Engineer: A methionine at the very tip of the chain marks this site on our target, a HIT family diadenosine tetraphosphate hydrolase from Corynebacterium.

The target sequence is: MSSVFTKIINGELPARFVYRDEKCVAFLSIEPLRYGHTLVVPVEEVDKWTDLDPETWAHLNAIALEIGGAINTAFDTPRTGYIIAGFDVPHTHIHLFPAEKMEDYDFAKAFDADATDPAAMDEAAARIRQHLGTDEEGKRN

The starting minibinder, 75 residues long, is: GKTLAEYQFEYLERIIRHNGRDALVEKKKDYPEARLEVKGDAKKGEGSYTVFLPIDPKSKEGEILASVTVTDLDN

The predicted pose of the binder on its target:
């Protein structure tokens, strides 16, 4: 049985991708803390990040660093937040999000899945892609 | 508490609602009276959404359906 994130990676469910390579993808969260909230996800379906092989872990974080920089520039916030939680989908994912202050690190204040503005979501993805040089599938141009 | 499978089924439902809302907002640009229906069966890991378009007075046709079904989460 594949996880919901594996279904997204395989194109069985839609997502707004900003990055993709052979080892990982990144796409916008459907419940963003702020617009630009991105999930970095390994192609390999591993539940707990502490069970990843070191090479995969290093690659995820190299990509997270690049995306974190893109978010910081694209949204002009003092920080990019970085959280691993993992209680909702048993597939490792790193949360990266624009952060102005500590109150932005509160998942209880995230947008509900049906409360986001699709145009703002499209624009957020487009800004991140522009800074990364990726296309709508998340591949380098 | 909930199992990982139960959490994942709840997340699938939120994906269906999110995508349905995206589709509805897009269709409302041309069909302001469009309506959204979301259906799901969390025990089966299934869900779908349908966007209903009103038939305007000048057209007998105009319904556009969008449906997403996900079944592999349950097995």
């Amino acid at each position: 049985m594949s996880s919901v994130f594996t279904k997204i990676i395989n194109g069985e469910l839609p997502a707004r991708f900003v990055y993709r390579d052979e080892k990982c993808v990144a796409f916008l969260s459907i419940e963003p803390l702020r617009y630009g909230h991105t999930l970095v996800v390994p192609v390999e379906e591993v539940d707990k990040w502490t069970d990843l092989d070191p090479e995969t872990w290093a690659h995820l974080n190299a990509i997270a660093l690049e995306i974190g920089g893109a978010i910081n520039t694209a949204f002009d916030t003092p920080r990019t937040g970085y959280i691993i939680a993992g209680f909702d989908v048993p597939h490792t994912h790193i949360h990266l999000f624009p952060a102005e202050k500590m109150e932005d690190y509160d998942f209880a204040k995230a947008f509900d899945a049906d409360a986001t503005d699709p145009a703002a979501m499209d624009e957020a993805a487009a800004r991140i892609r522009q800074h990364l040089g990726t296309d709508e599938e998340g591949k380098r141009n | 508490g909930k199992t990982l499978a139960e959490y994942q089924f709840e997340y699938l439902e939120r994906i269906i609602r999110h995508n349905g809302r995206d589709a509805l907002v897009e269709k409302k640009k041309d069909y302001p009276e469009a309506r959204l229906e979301v259906k799901g069966d969390a025990k089966k890991g299934e869900g779908s959404y349908t966007v209903f378009l009103p038939i305007d007075p000048k057209s007998k046709e105009g319904e556009i359906l969008a449906s997403v079904t996900v079944t592999d989460l349950d097995n």

Analyst: All structures and binding effects here are computed estimates, with no experiment behind them. Each candidate is built on and compared with the template, the best design so far.

Engineer: What does Q8V do in the binder's first helix?

Analyst: It brings a large predicted loss. Binder Gln8 rests against target Ser3, Val4 and Pro90 and hydrogen-bonds to the Val4 backbone. A valine side chain cannot form such a bond, though this candidate has no reliable placement to confirm that explanation.

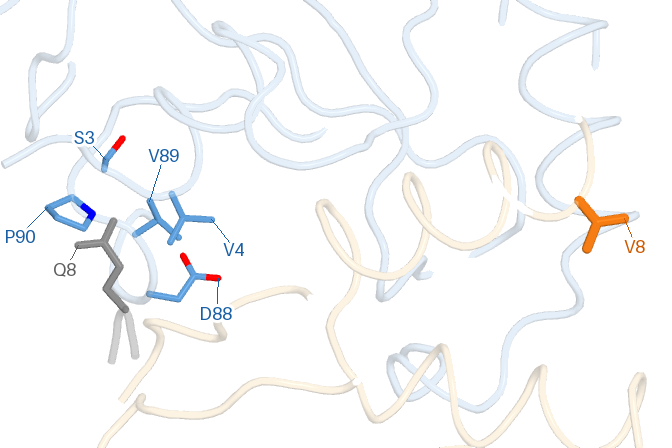
Q8V is overlaid on the earlier pose near target Ser3, Val4 and Pro90, with the old side chain gray, the new one orange and target residues blue. Dashes in these pictures mark polar contacts in a single prediction; the discussion ignores those that don't recur across predictions.

Engineer: And N19W, farther along that helix?

Analyst: A loss is predicted. Binder Asn19 lies against target Pro14, where tryptophan may be too bulky, but the new binding position is uncertain.

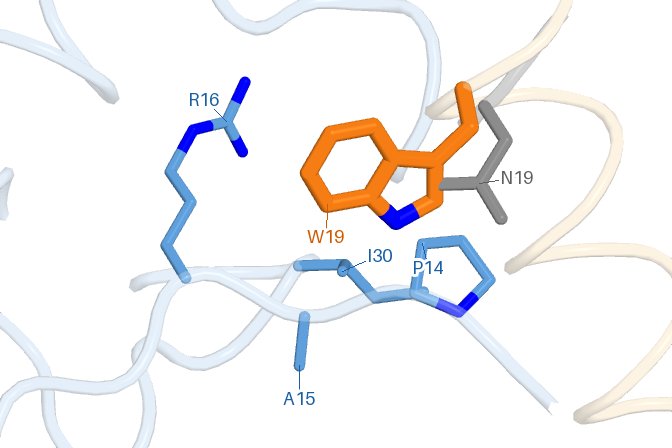
N19W is shown with target Pro14, Ala15, Arg16 and Ile30.

Engineer: What about D72E, in the binder's terminal loop?

Analyst: That gives a predicted loss. Aspartate grazes target Met1, Ser2 and Lys7, while glutamate grazes only Lys7. New contacts appear elsewhere, so the cause is unclear.

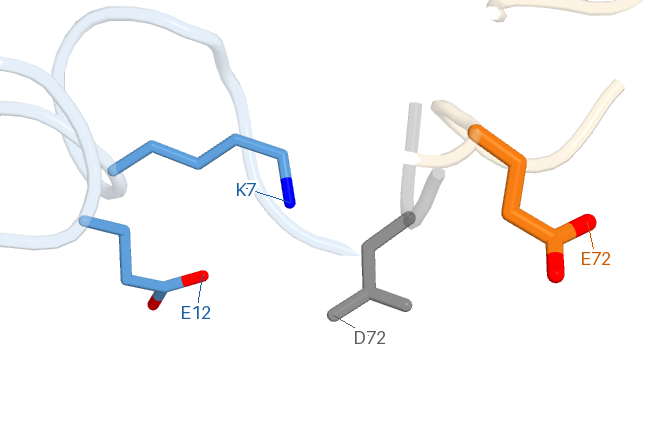
D72E is shown with target Lys7 and Glu12.

Engineer: And D72L at the same position?

Analyst: The predicted gain is large, and this becomes the template. Leucine settles against target Met1, Val4 and Lys7 and forms a backbone-to-backbone hydrogen bond with Ser2. Binder Leu73 gives up its own contacts with target Val4 and Lys7. A nonpolar side chain probably covers this patch better than either acid, which would be costly to take out of water.

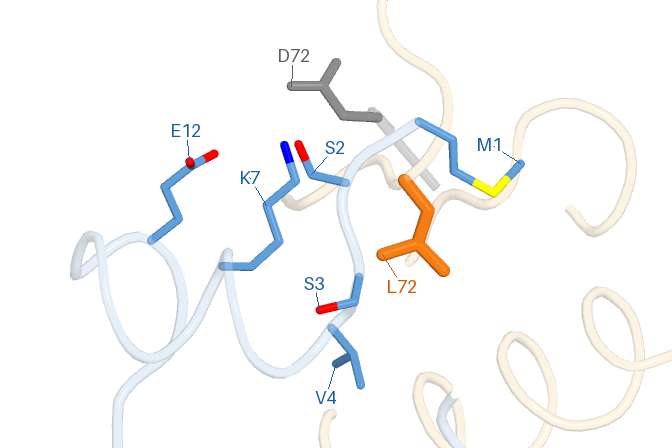
D72L is shown with target Met1, Ser2, Val4 and Lys7.

Engineer: How does R14H/N19V/L73W fare?

Analyst: It suffers a large predicted loss. Binder His14 hydrogen-bonds to target Glu31 but lacks arginine's salt bridge. Binder Val19 loses a hydrogen bond to the target's Pro14 backbone, while Trp73 keeps leucine's contact with target Met1. Weaker polar pairing is plausible, but no replacement is isolated.

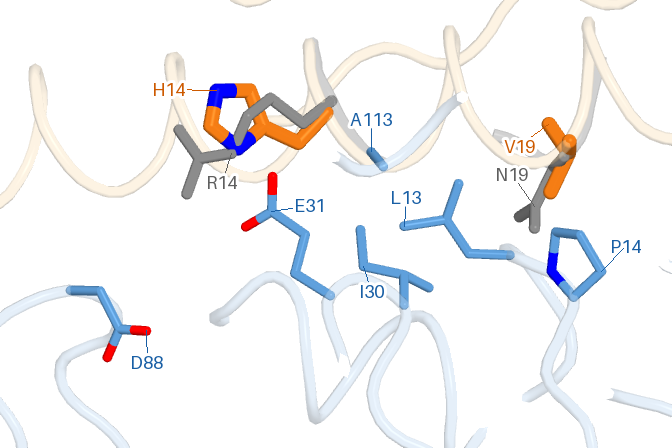
R14H/N19V is shown with target Pro14, Glu31 and Asp88.

Engineer: What happens with Q8W?

Analyst: A large loss is predicted. Tryptophan reaches target Met1 and Val89 as well, but the hydrogen bonds to the target's Val4 and Asp88 backbones disappear. Extra surface apparently cannot replace glutamine's polar fit.

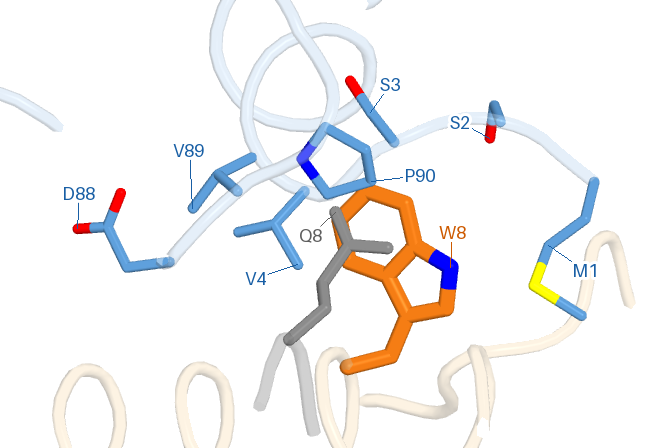
Q8W is shown with target Met1, Val4, Asp88 and Val89.

Engineer: And Q8E/I15L/N19F, all in the first helix?

Analyst: Together they give a large predicted loss. Binder Glu8 keeps glutamine's contacts, though its charge may be unwelcome near target Asp88. Binder Leu15 trades target Val4 for Ile8, and Phe19 reaches target Ala15 but drops the bond to Pro14. Any of these could contribute.

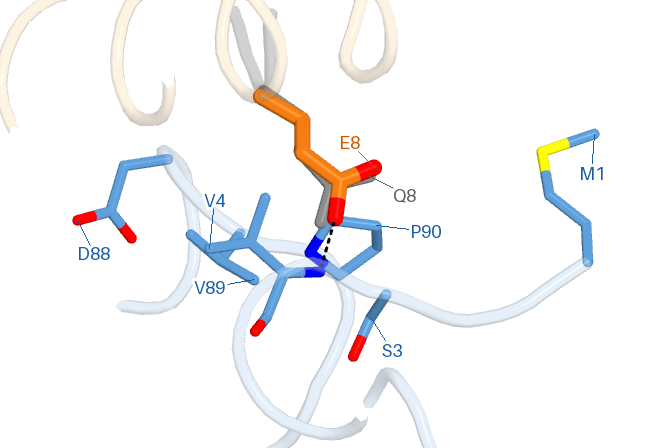
Q8E is shown with target Ser3, Val4, Asp88 and Pro90.

Engineer: What follows from R21E/D22E/L72I?

Analyst: A large predicted loss follows, and the binder shifts. In the template, Arg21 meets target Asp114, Thr116 and Pro118, and Asp22 forms a salt bridge with target Arg16. None of the three new residues holds a lasting contact. Repulsion between binder Glu21 and target Asp114 is one possible cause.

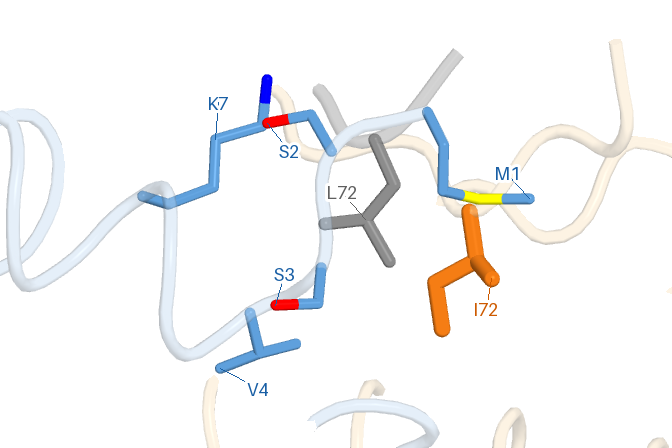
L72I is shown with target Met1, Ser2, Val4 and Lys7.

Engineer: What does I15V do to this template?

Analyst: Predicted binding is about level, so the template stays. The shorter valine still meets target Leu13 and Ile30 but misses Val4, a contact that seems dispensable.

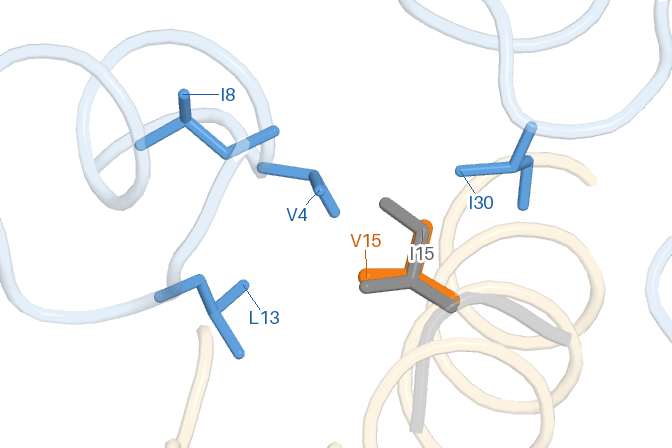
I15V is shown with target Val4, Ile8, Leu13 and Ile30.

Engineer: How about Y7R/G45M/V68L, spanning the helix and two strands?

Analyst: It earns a predicted gain, and all three replacements enter the template. Binder Arg7 stays against target Asp88, whose charge may suit it, and adds a hydrogen bond to the Phe87 backbone. Binder Met45 reaches target Met1, which glycine does not, while Leu68 only brushes the target. Binder Asp74 also gains a bond to the Met1 backbone. The credit cannot be divided.

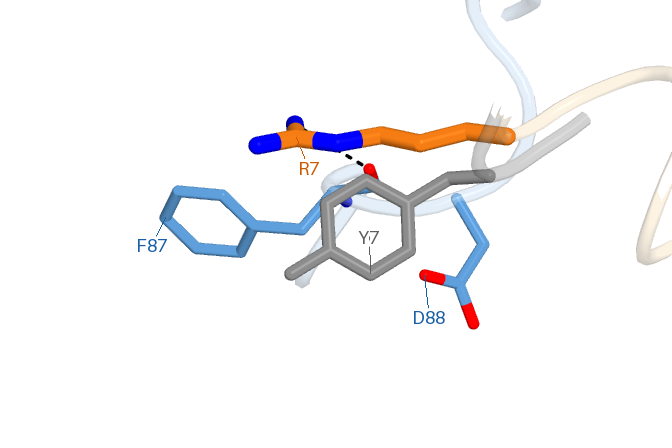
Y7R is shown with target Phe87 and Asp88.

Engineer: And A5F/R7I/H18G?

Analyst: The result is a large predicted loss. Binder Phe5 leans on target Met1, but Ile7 lacks the bond to target Phe87. Binder Gly18 gives up histidine's packing against target Ile30 and Ala113 and its bond to the Ala113 backbone. Glycine may also loosen the helix.

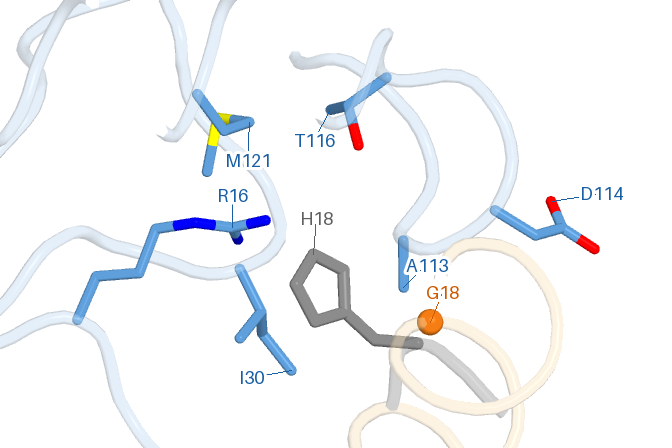
H18G is shown with target Arg16, Ile30, Ala113 and Asp114.

Engineer: What comes of Q8K/Y11P/L12A?

Analyst: It shows a large predicted loss, with no dependable placement. The template's Tyr11 nestles among target Val4, Phe5, Ile30 and Val89, and its Leu12 meets target Leu13. Proline removes the aromatic ring and probably disrupts the helix, though losing binder Gln8 or Leu12 may matter too.

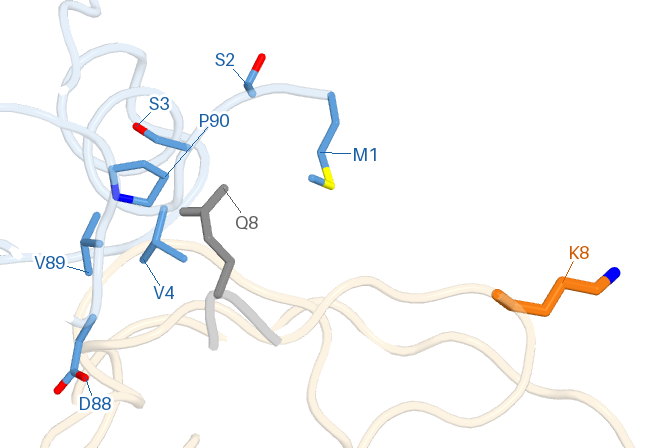
Q8K is overlaid on the earlier pose near target Ser3, Val4, Asp88 and Pro90.

Engineer: What about T71S, in the third strand?

Analyst: The prediction hardly moves, and threonine stays. Both residues bond to target Lys7 through their backbone, so threonine's methyl group seems unimportant.

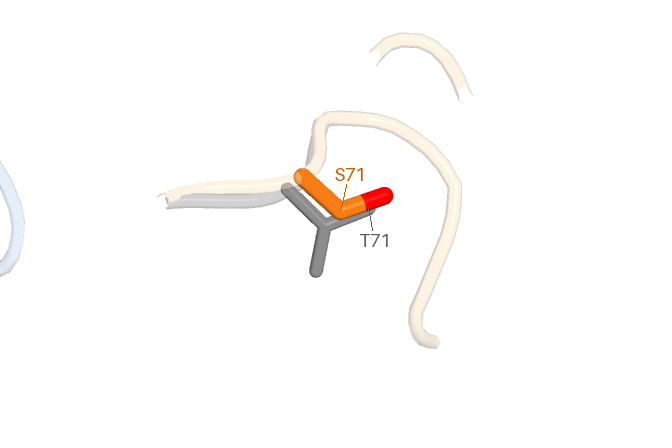
T71S is shown with no target residue near enough to draw.

Engineer: And R7L/I16W/D74P?

Analyst: That combination carries a large predicted loss. Binder Trp16 presses on target Leu13, but Leu7 only skims target Phe87 and Asp88. Binder Pro74 loses aspartate's hydrogen bonds to target Met1 and Ser2, and backbone bonds from binder Thr71 and Leu72 vanish too. Proline may distort this loop, though its effect is not isolated.

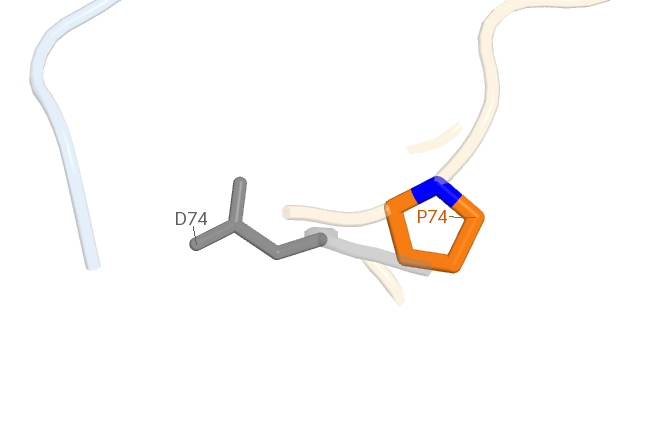
D74P is shown with the old binder overlaid on the new pose and no target residue near enough to draw.

Engineer: How does S67E fare, in the third strand?

Analyst: It is predicted to be roughly neutral and is not kept. Neither side chain makes a sustained contact with the target.

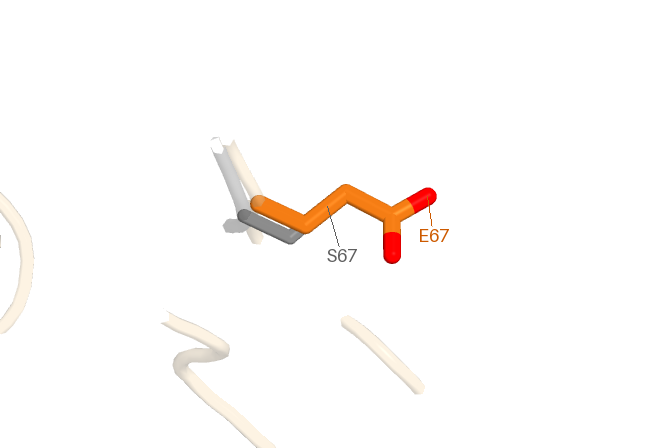
S67E is shown with no target residue in drawing range.

Engineer: And E13Y, in the first helix?

Analyst: It comes out as a predicted loss. Neither residue steadily engages the target, so direct contacts do not explain it. Elsewhere, binder Arg7 leaves target Asp88, and binder Asp74 loses its bond to the target's Met1 backbone.

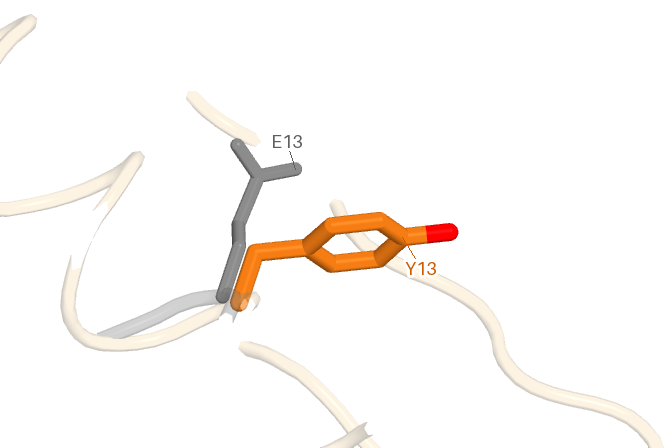
E13Y is shown with no target residue close enough to include.

Engineer: What does I15V do on the current template?

Analyst: Here it gives a predicted gain and joins the template. Valine again keeps target Leu13 and Ile30 and misses Val4. Binder Leu73 regains target Met1, while binder Arg7 leaves target Asp88. These contacts do not clearly explain the gain, but the earlier neutral result suggests that a replacement's value depends on the surrounding sequence.

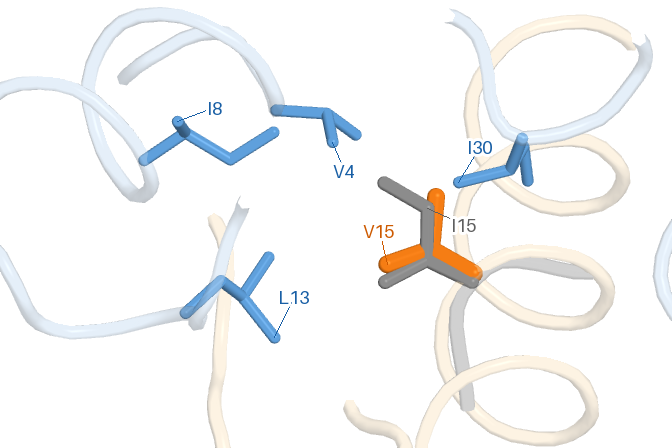
I15V is shown with target Val4, Ile8, Leu13 and Ile30.

Engineer: What about R14V/N19L/V25I?

Analyst: A large loss is predicted. The new residues still touch target Glu31, Pro14 and Pro118, respectively, but binder Arg14's salt bridges to target Glu31 and Asp88 are gone. Binder Gln8 and Tyr11 also lose contacts. The missing charge is a likely contributor.

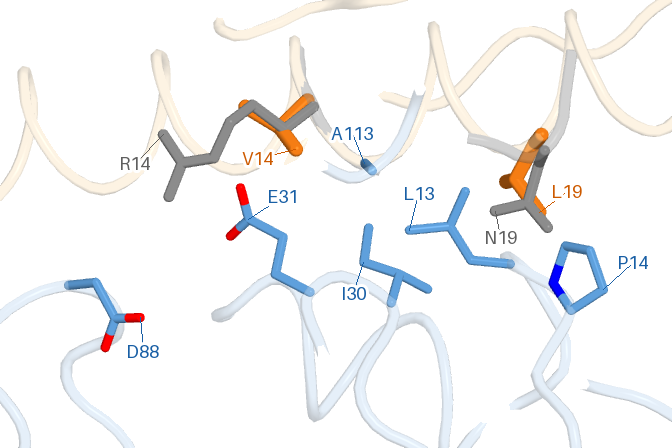
R14V/N19L is shown with target Pro14, Glu31 and Asp88.

Engineer: And L73A, in the terminal loop?

Analyst: Predicted binding is essentially unchanged, and leucine stays. Alanine scarcely reaches target Met1, suggesting that leucine's packing there adds little.

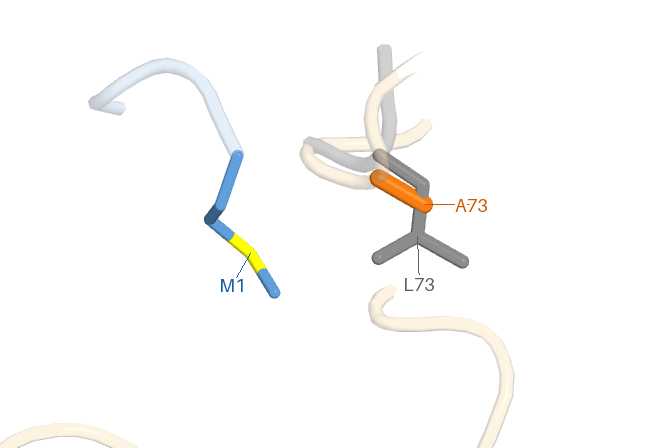
L73A is shown with target Met1.

Engineer: Which design is best overall?

Analyst: The template carrying Y7R/I15V/G45M/V68L/D72L, which shows a large predicted gain over the start and a confidently modeled interface.

Its sequence is: GKTLAERQFEYLERVIRHNGRDALVEKKKDYPEARLEVKGDAKKMEGSYTVFLPIDPKSKEGEILASLTVTLLDN

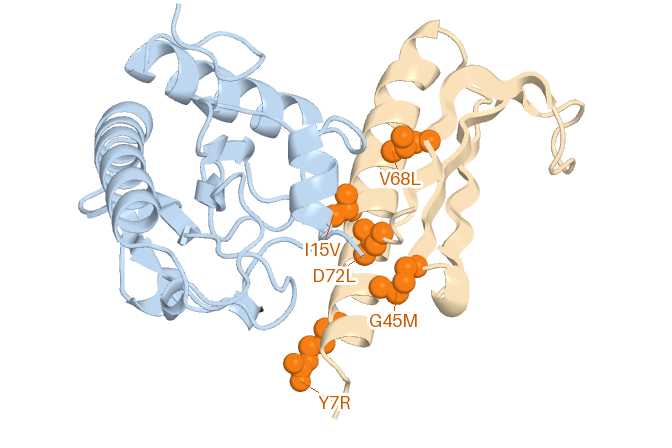
The final complex shows the target in pale blue, the binder in pale orange and side chains that differ from the start as orange spheres.

Engineer: What does this target want from a binder?

Analyst: The predictions favor a helix that combines nonpolar packing with well-placed polar groups. Binder Gln8 bonds to the target's backbone, Tyr11 fills the patch around target Phe5, and a compact Val15 meets target Leu13 and Ile30. Binder Arg14 and Asp22 pair with opposite charges, and His18 and Arg21 bond to the target loop around Asp114, although support for those four comes only from combined replacements.

At the target's N-terminus, the predictions favor leucine over an acid at binder position 72, with Met45 and a hydrogen-bonding Asp74 alongside. They disfavor valine or tryptophan at binder position 8, tryptophan at 19 and tyrosine at 13. Less directly, they argue against removing the salt bridges, putting glycine or proline into the binding helix, or placing proline at 74.